The starting design was a 117-residue nanobody that lay against a largely helical surface of its target, a DUF7878 domain-containing protein from a Chloroflexota bacterium. All structures and effects on binding described here were computed, not measured, and may be mistaken.

Target sequence: MISIDFRDARIDGRRPTERHEVLLRIVARLVVTDDGTELFAESEFPIVELAQHLWRWLRVGAVNNSGFTYKSMESEQEDLLWFARESDGWSIGSADRKIAAGVRLEEIRTASERFVDRVSVEIPGSLGVPVRDVIVGS

Starting nanobody sequence: QVQLVESGGGLVQSGDSLRLSCTASGRIFDLSAVGWYRQAPGKRRELVADIYNNGDTEYADSVKGRFTISRDNTKDTVYLQMNSLKPEDTAVYYCNAVRLPPFRRYWGKGTQVTVSS

Backbone model:
Amino acid sequence: MISIDFRDARIDGRRPTERHEVLLRIVARLVVTDDGTELFAESEFPIVELAQHLWRWLRVGAVNNSGFTYKSMESEQEDLLWFARESDGWSIGSADRKIAAGVRLEEIRTASERFVDRVSVEIPGSLGVPVRDVIVGS
Amino acid sequence: QVQLVESGGGLVQSGDSLRLSCTASGRIFDLSAVGWYRQAPGKRRELVADIYNNGDTEYADSVKGRFTISRDNTKDTVYLQMNSLKPEDTAVYYCNAVRLPPFRRYWGKGTQVTVSS
């Protein structure tokens, strides 16, 4: 089963006070696993910004079976994480790297929901930075 | 657990108006987004309108200018005012809500809207 997780979350630099700082300065090691096997890891990943993008996709795109593309506002040339519908299921990738293929959309949806929930609970608890209104707001 | 109860559906003629209501069993301002989806026979469920906790709204292109979503926090109710109804609007209309945290999605049981020509 696919999991999207993070490790070692921290504030990168000064404590964020503005919305864009909360989105970008909370970084972690992003990890994608399948039944515990690590398929992808990326350090210093902006996990709050990712959570915001996944929240928006979960609201409508996942219901409509639409693909997902996350580009950071700091690097709009790079797809840091994407989900694409293909003939034999769904694929997960980062930039030009395909991380997994033939995945059921329901697995990706569940992994995304759990990720957003973890960020929403753990970041305020461990780092003292409120993130809920940043994730669900505009 | 949040329960969503729709009402206001029915059979109407082309050009008529209807107002749908969705009442939440808890406080509606605790929900991050509330909205309406519809599904016609043989078709995929599609977004009709959303209202977010901050008051922002979204509409499907096919209903813009005819439908209006609104929220009454004192009644824990979201409304969909549907004007200038067309036969193409015939569907089961479902209330949908999302909460965070924890992430939870809730669906109502749906209310039938039938628009005859």

Residues were numbered sequentially along each chain, not by an antibody scheme. In the binder's CDR3 loop, Leu100 and Phe103 both rested against target Trp55. Target Arg59 formed a salt bridge with binder Asp50 and a hydrogen bond with binder Asn96, while the nanobody's framework covered target Val60 and Val63. Each candidate was built from, and compared with, the best design so far, here called the working design.

## Candidate 1: V98A

Binder Val98, in CDR3, lay against target Arg59. Shortening it to alanine produced a large predicted gain, and the candidate became the working design. Ala98 contacted target Trp55, and binder Arg44, Arg45 and Glu58 made new contacts. The branched valine had probably been too bulky to let the surfaces settle together.

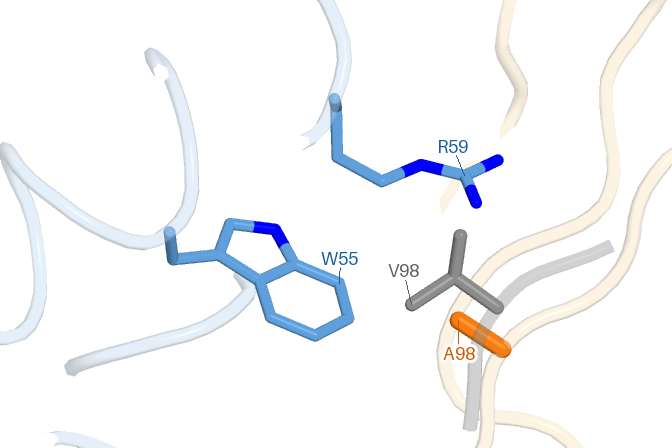
V98A beside target Trp55 and Arg59, with the old side chain in gray, the new one in orange and target residues in blue. Throughout, dashed lines are the polar contacts of just the one model drawn; a bond that most other predictions lack is treated as absent in the text.

## Candidate 2: L31F and S32D

In the binder's CDR1, Leu31 had no persistent contact, whereas Ser32 touched target Trp55 and Val136. Replacing them with phenylalanine and aspartate gave a predicted gain, and both were carried forward. Phe31 also lacked a persistent contact, but Asp32 formed a salt bridge with target Arg132 and stayed against Val136. Binder Tyr37 and Arg45 came to rest on target Val60. Charge pairing was the likeliest benefit, although this candidate could not separate the two replacements.

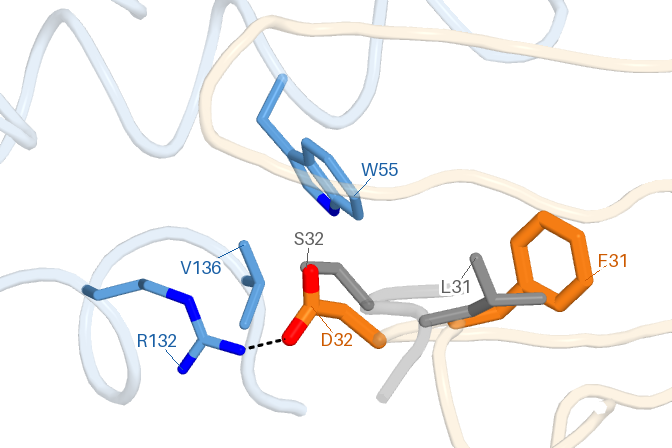
S32D and L31F with target Trp55, Arg132 and Val136.

## Candidate 3: D32R

This replacement reversed the charge of binder Asp32, which paired with target Arg132 and touched Val136. A large predicted loss followed. Arg32 found a salt bridge with target Asp133 but also placed its positive charge beside Arg132, and that repulsion apparently outweighed the new pairing.

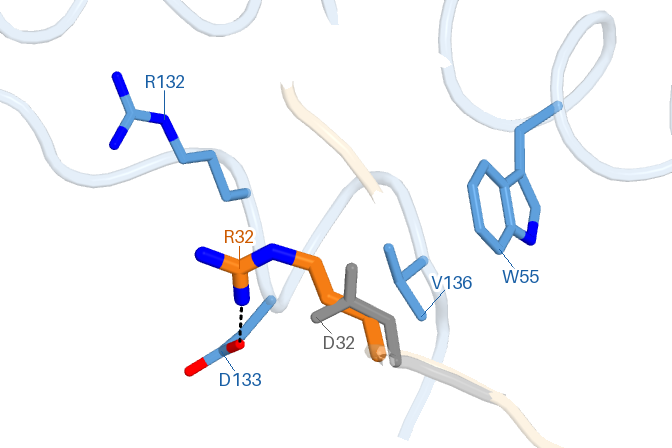
D32R with target Trp55, Arg132, Asp133 and Val136.

## Candidate 4: F103G

The ring of binder Phe103 lay against target Trp55, Leu58 and Glu113, and its backbone hydrogen-bonded to target Asp117. With glycine in its place, the predicted loss was large. Only the backbone bond survived, suggesting that the ring's nonpolar packing mattered greatly. Glycine may also have loosened the loop.

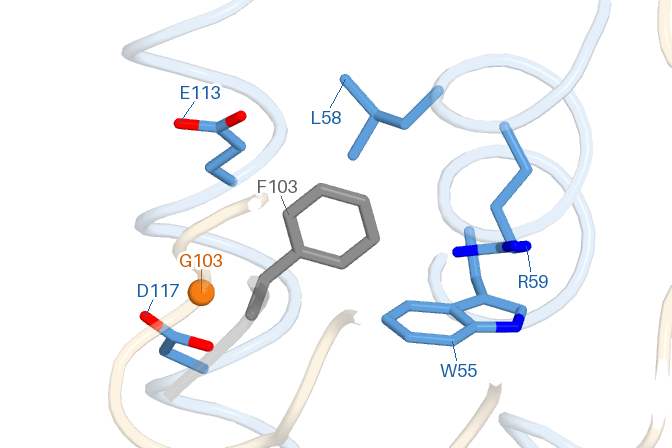
F103G with target Trp55, Leu58, Glu113 and Asp117.

## Candidate 5: D32S

Binder Asp32, the partner of target Arg132, was returned to serine while Phe31 remained. The result was a predicted loss. Ser32 touched target Trp55 and Val136 but could not form the salt bridge. By isolating position 32, this comparison supported a contribution from aspartate to the earlier paired gain.

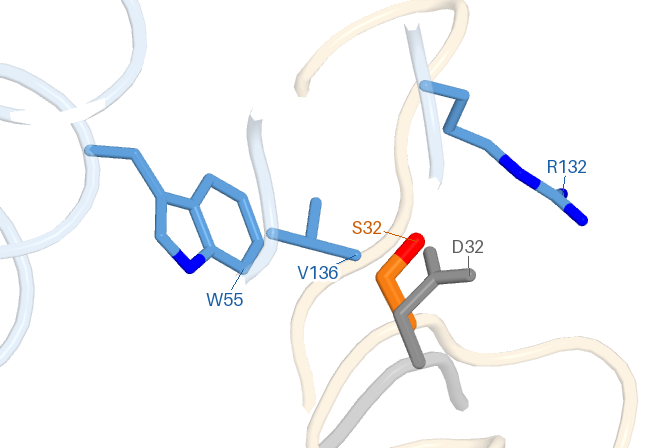
D32S beside target Trp55, Arg132 and Val136.

## Candidate 6: F103E

Glutamate replaced binder Phe103, whose ring met target Trp55, Leu58 and Glu113. The candidate showed a large predicted loss. Glu103 kept the backbone bond to target Asp117 but lost the packing, and its negative charge near Glu113 probably added a further penalty.

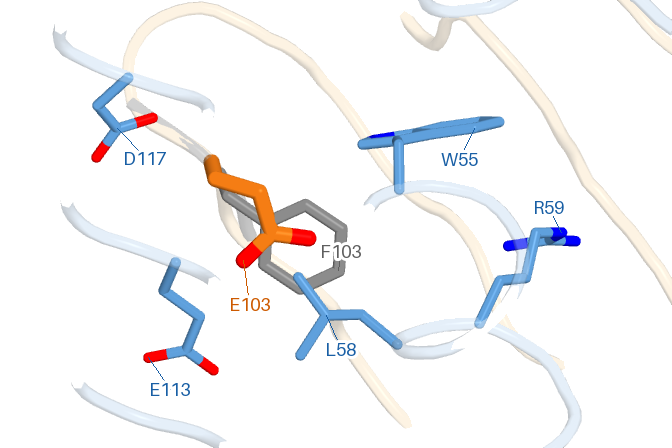
F103E with target Trp55, Leu58, Glu113 and Asp117.

## Candidate 7: F103N

The same binder ring, seated against target Trp55, Leu58 and Glu113, was exchanged for a neutral asparagine. This too brought a large predicted loss. Asn103 retained only the backbone bond to target Asp117, which implied that losing the ring was costly even without charge repulsion.

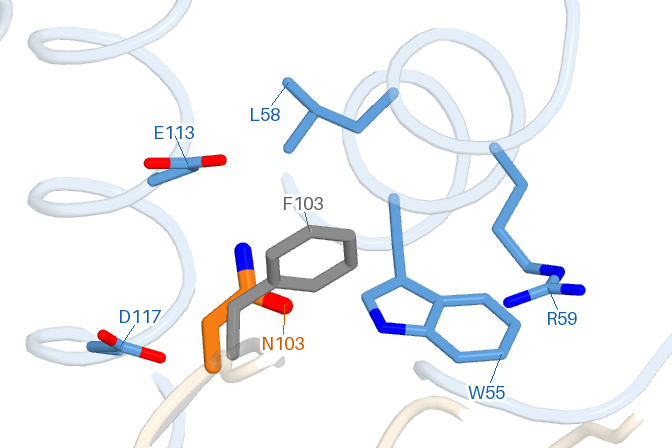
F103N among target Trp55, Leu58, Glu113 and Asp117.

## Candidate 8: Y52W

In the working design, Tyr52 of the binder's CDR2 lay along the target's C-terminal Val136, Gly137 and Ser138. Enlarging it to tryptophan led to a predicted loss. Trp52 contacted target Arg56 instead, perhaps because the broader ring fitted poorly against the end of the chain.

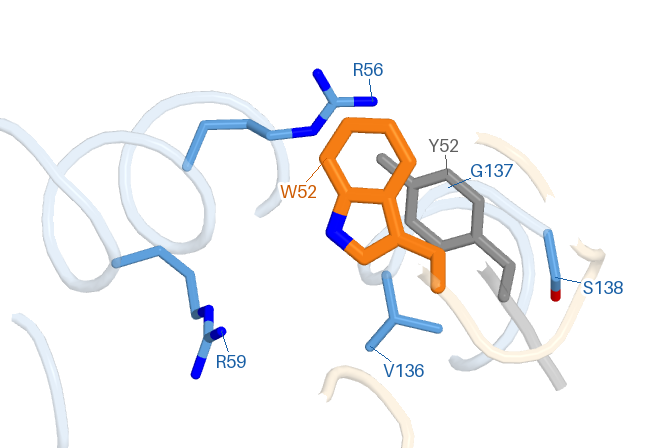
Y52W with target Arg56, Val136, Gly137 and Ser138.

## Candidate 9: G35S and R105F

Binder Gly35, which only grazed target Arg59, became serine. Binder Arg105, which lay against Arg59 and hydrogen-bonded to the backbone of target Leu58, became phenylalanine. Together they yielded a predicted loss. Ser35 gained a hydrogen bond to Arg59, and Phe105 touched target Arg59 and Val63 without bonding to Leu58. The missing bond or crowding around Arg59 could have been responsible, but neither replacement was tested alone.

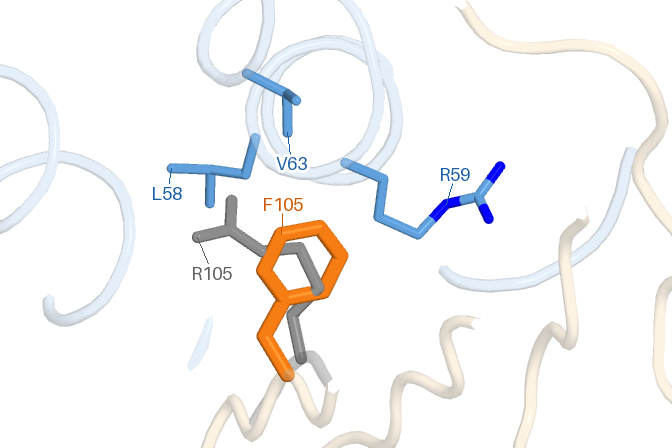
R105F with target Leu58, Arg59 and Val63.

## Candidate 10: D32Q and N96Y

Glutamine replaced binder Asp32, paired with target Arg132, and tyrosine replaced binder Asn96, hydrogen-bonded to target Arg59. The outcome was a large predicted loss. Gln32 lay against target Trp55, Arg132 and Val136, and Tyr96 against Arg59, but both polar interactions were gone. Simple packing seemed a poor substitute, although the cost could not be divided between the positions.

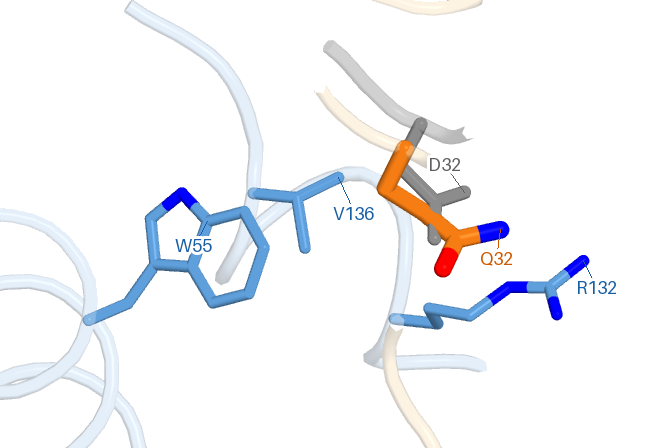
D32Q with target Trp55, Arg132 and Val136.

## Candidate 11: V34M

Val34, in the binder's CDR1, had only marginal contact with target Arg59. Methionine there caused a large predicted loss. Met34 made no lasting contact and the rest of the interface was unchanged, so the contacts did not explain the result. This position usually faces the nanobody core, where a longer side chain might have disturbed packing.

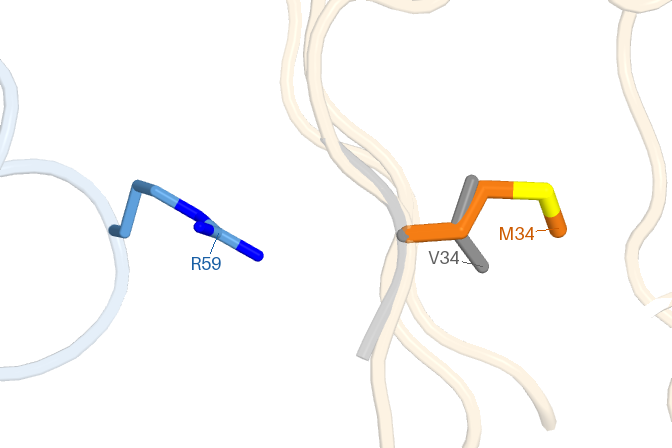
V34M with target Arg59.

## Candidate 12: F103W

Binder Phe103, in contact with target Trp55, Leu58 and Glu113, was replaced by the larger aromatic tryptophan. The predicted loss was large. Yet Trp103 kept the same partners and added a hydrogen bond to Glu113, leaving no obvious explanation in its own contacts. The site may have suited the size and shape of phenylalanine specifically.

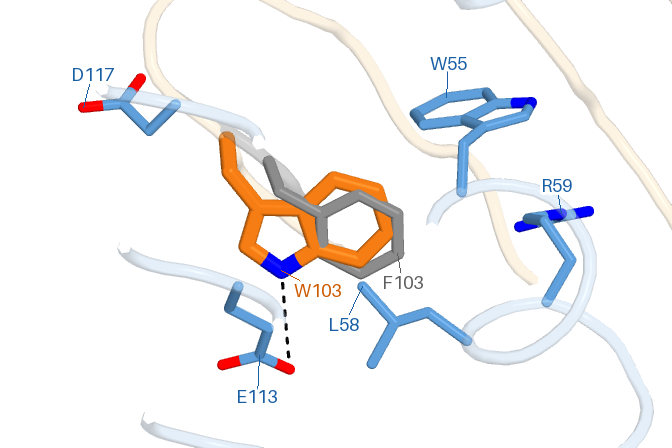
F103W beside target Trp55, Leu58, Glu113 and Asp117.

## Candidate 13: P102E

Pro102 in the binder's CDR3 merely brushed target Asp117. Its replacement with glutamate resulted in a large predicted loss. Although Glu102 formed a backbone hydrogen bond to Asp117, it introduced negative charge near that acidic residue and removed a proline that may have held the loop in shape.

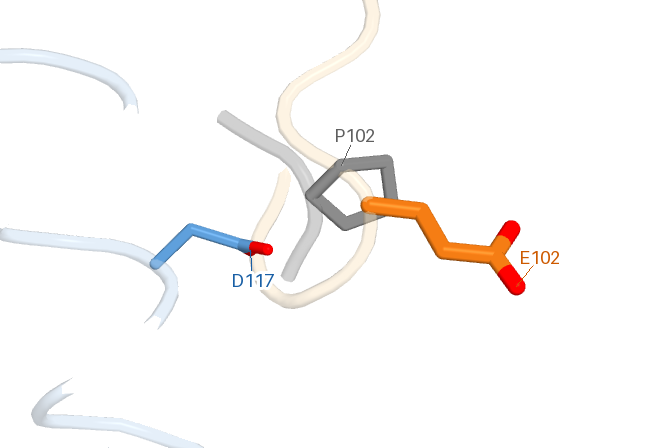
P102E with target Asp117.

## Candidate 14: R105P

Proline replaced binder Arg105, which bonded to the backbone of target Leu58 and leaned on target Arg59. Predicted binding was essentially unchanged, and the working design was retained. Pro105 had no persistent contact, while binder Phe103 now touched Arg59. Removing a positive charge near Arg59 may have offset the lost interactions.

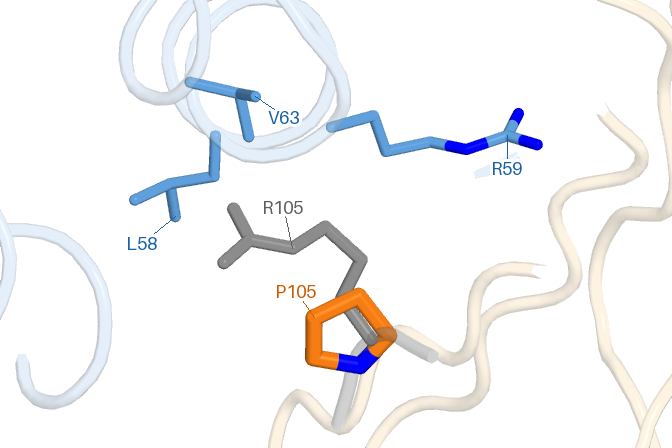
R105P with target Leu58, Arg59 and Val63.

## Candidate 15: V34D

Binder Val34, at the fringe of target Arg59, was changed to aspartate. A large predicted loss resulted. Asp34 scarcely reached Arg59 and formed no salt bridge. As with methionine, the cause plausibly lay within the nanobody, where burying a charge would be costly.

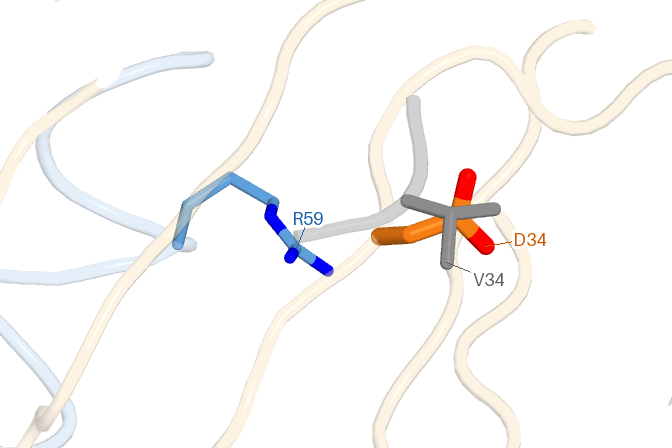
V34D with target Arg59.

## Candidate 16: A98G

The methyl group of binder Ala98 sat against target Trp55 and Arg59 in the working design. Removing it produced a large predicted loss. Gly98 made only faint contact with either residue. Taken with the earlier valine, this suggested a small space that alanine filled well, although the flexibility of glycine could also have contributed.

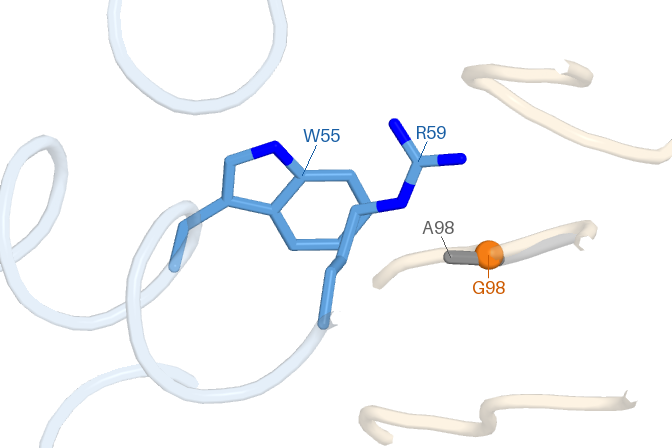
A98G beside target Trp55 and Arg59.

## Candidate 17: R105Q

Binder Arg105, hydrogen-bonded to the backbone of target Leu58 and lying against target Arg59, was exchanged for glutamine. This gave a predicted gain, and the replacement was kept. Gln105 preserved both interactions without a positive charge. It probably relieved repulsion from Arg59 while retaining the contacts that proline had given up.

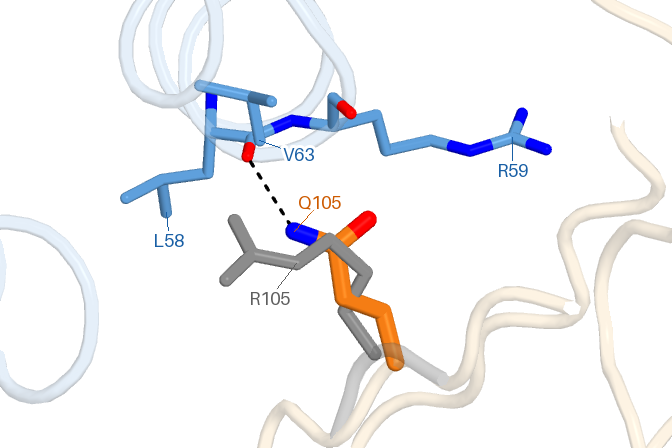
R105Q with target Leu58, Arg59 and Val63.

## The resulting design and the target's preferences

Candidate 17 was the best design overall. It carried L31F, S32D, V98A and R105Q, had a confidently modelled interface, and represented a large predicted gain over the start.

Final nanobody sequence: QVQLVESGGGLVQSGDSLRLSCTASGRIFDFDAVGWYRQAPGKRRELVADIYNNGDTEYADSVKGRFTISRDNTKDTVYLQMNSLKPEDTAVYYCNAARLPPFRQYWGKGTQVTVSS

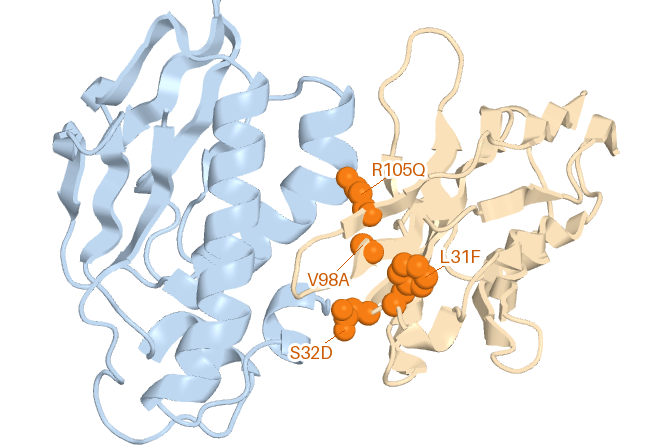
The whole final complex, with the target in pale blue, the binder in pale orange and the side chains that differ from the start as orange spheres.

The predictions favored a binder that covered target Trp55 and its neighbors with closely fitting nonpolar side chains. In CDR3 this meant alanine at position 98, rather than valine or glycine, and phenylalanine at 103, rather than a small, polar, acidic or larger aromatic residue. Binder Leu100 also packed broadly there, and the framework's Tyr37, Arg45 and Trp107 covered target Val60 and Val63, although none of these was varied.

Around this patch, the predictions favored acidic or neutral polar side chains facing the target's arginines. Binder Asp32 paired with target Arg132, binder Glu58 with target Arg56, and binder Asp50, Asn96 and Gln105 surrounded target Arg59. Of these positions, only 32 and 105 were tested individually, and arginine was better avoided at both. The predictions also favored keeping binder Tyr52 against the target's C terminus and leaving binder Val34 and Pro102 intact, since these two probably supported the shape of the binding surface despite hardly touching the target.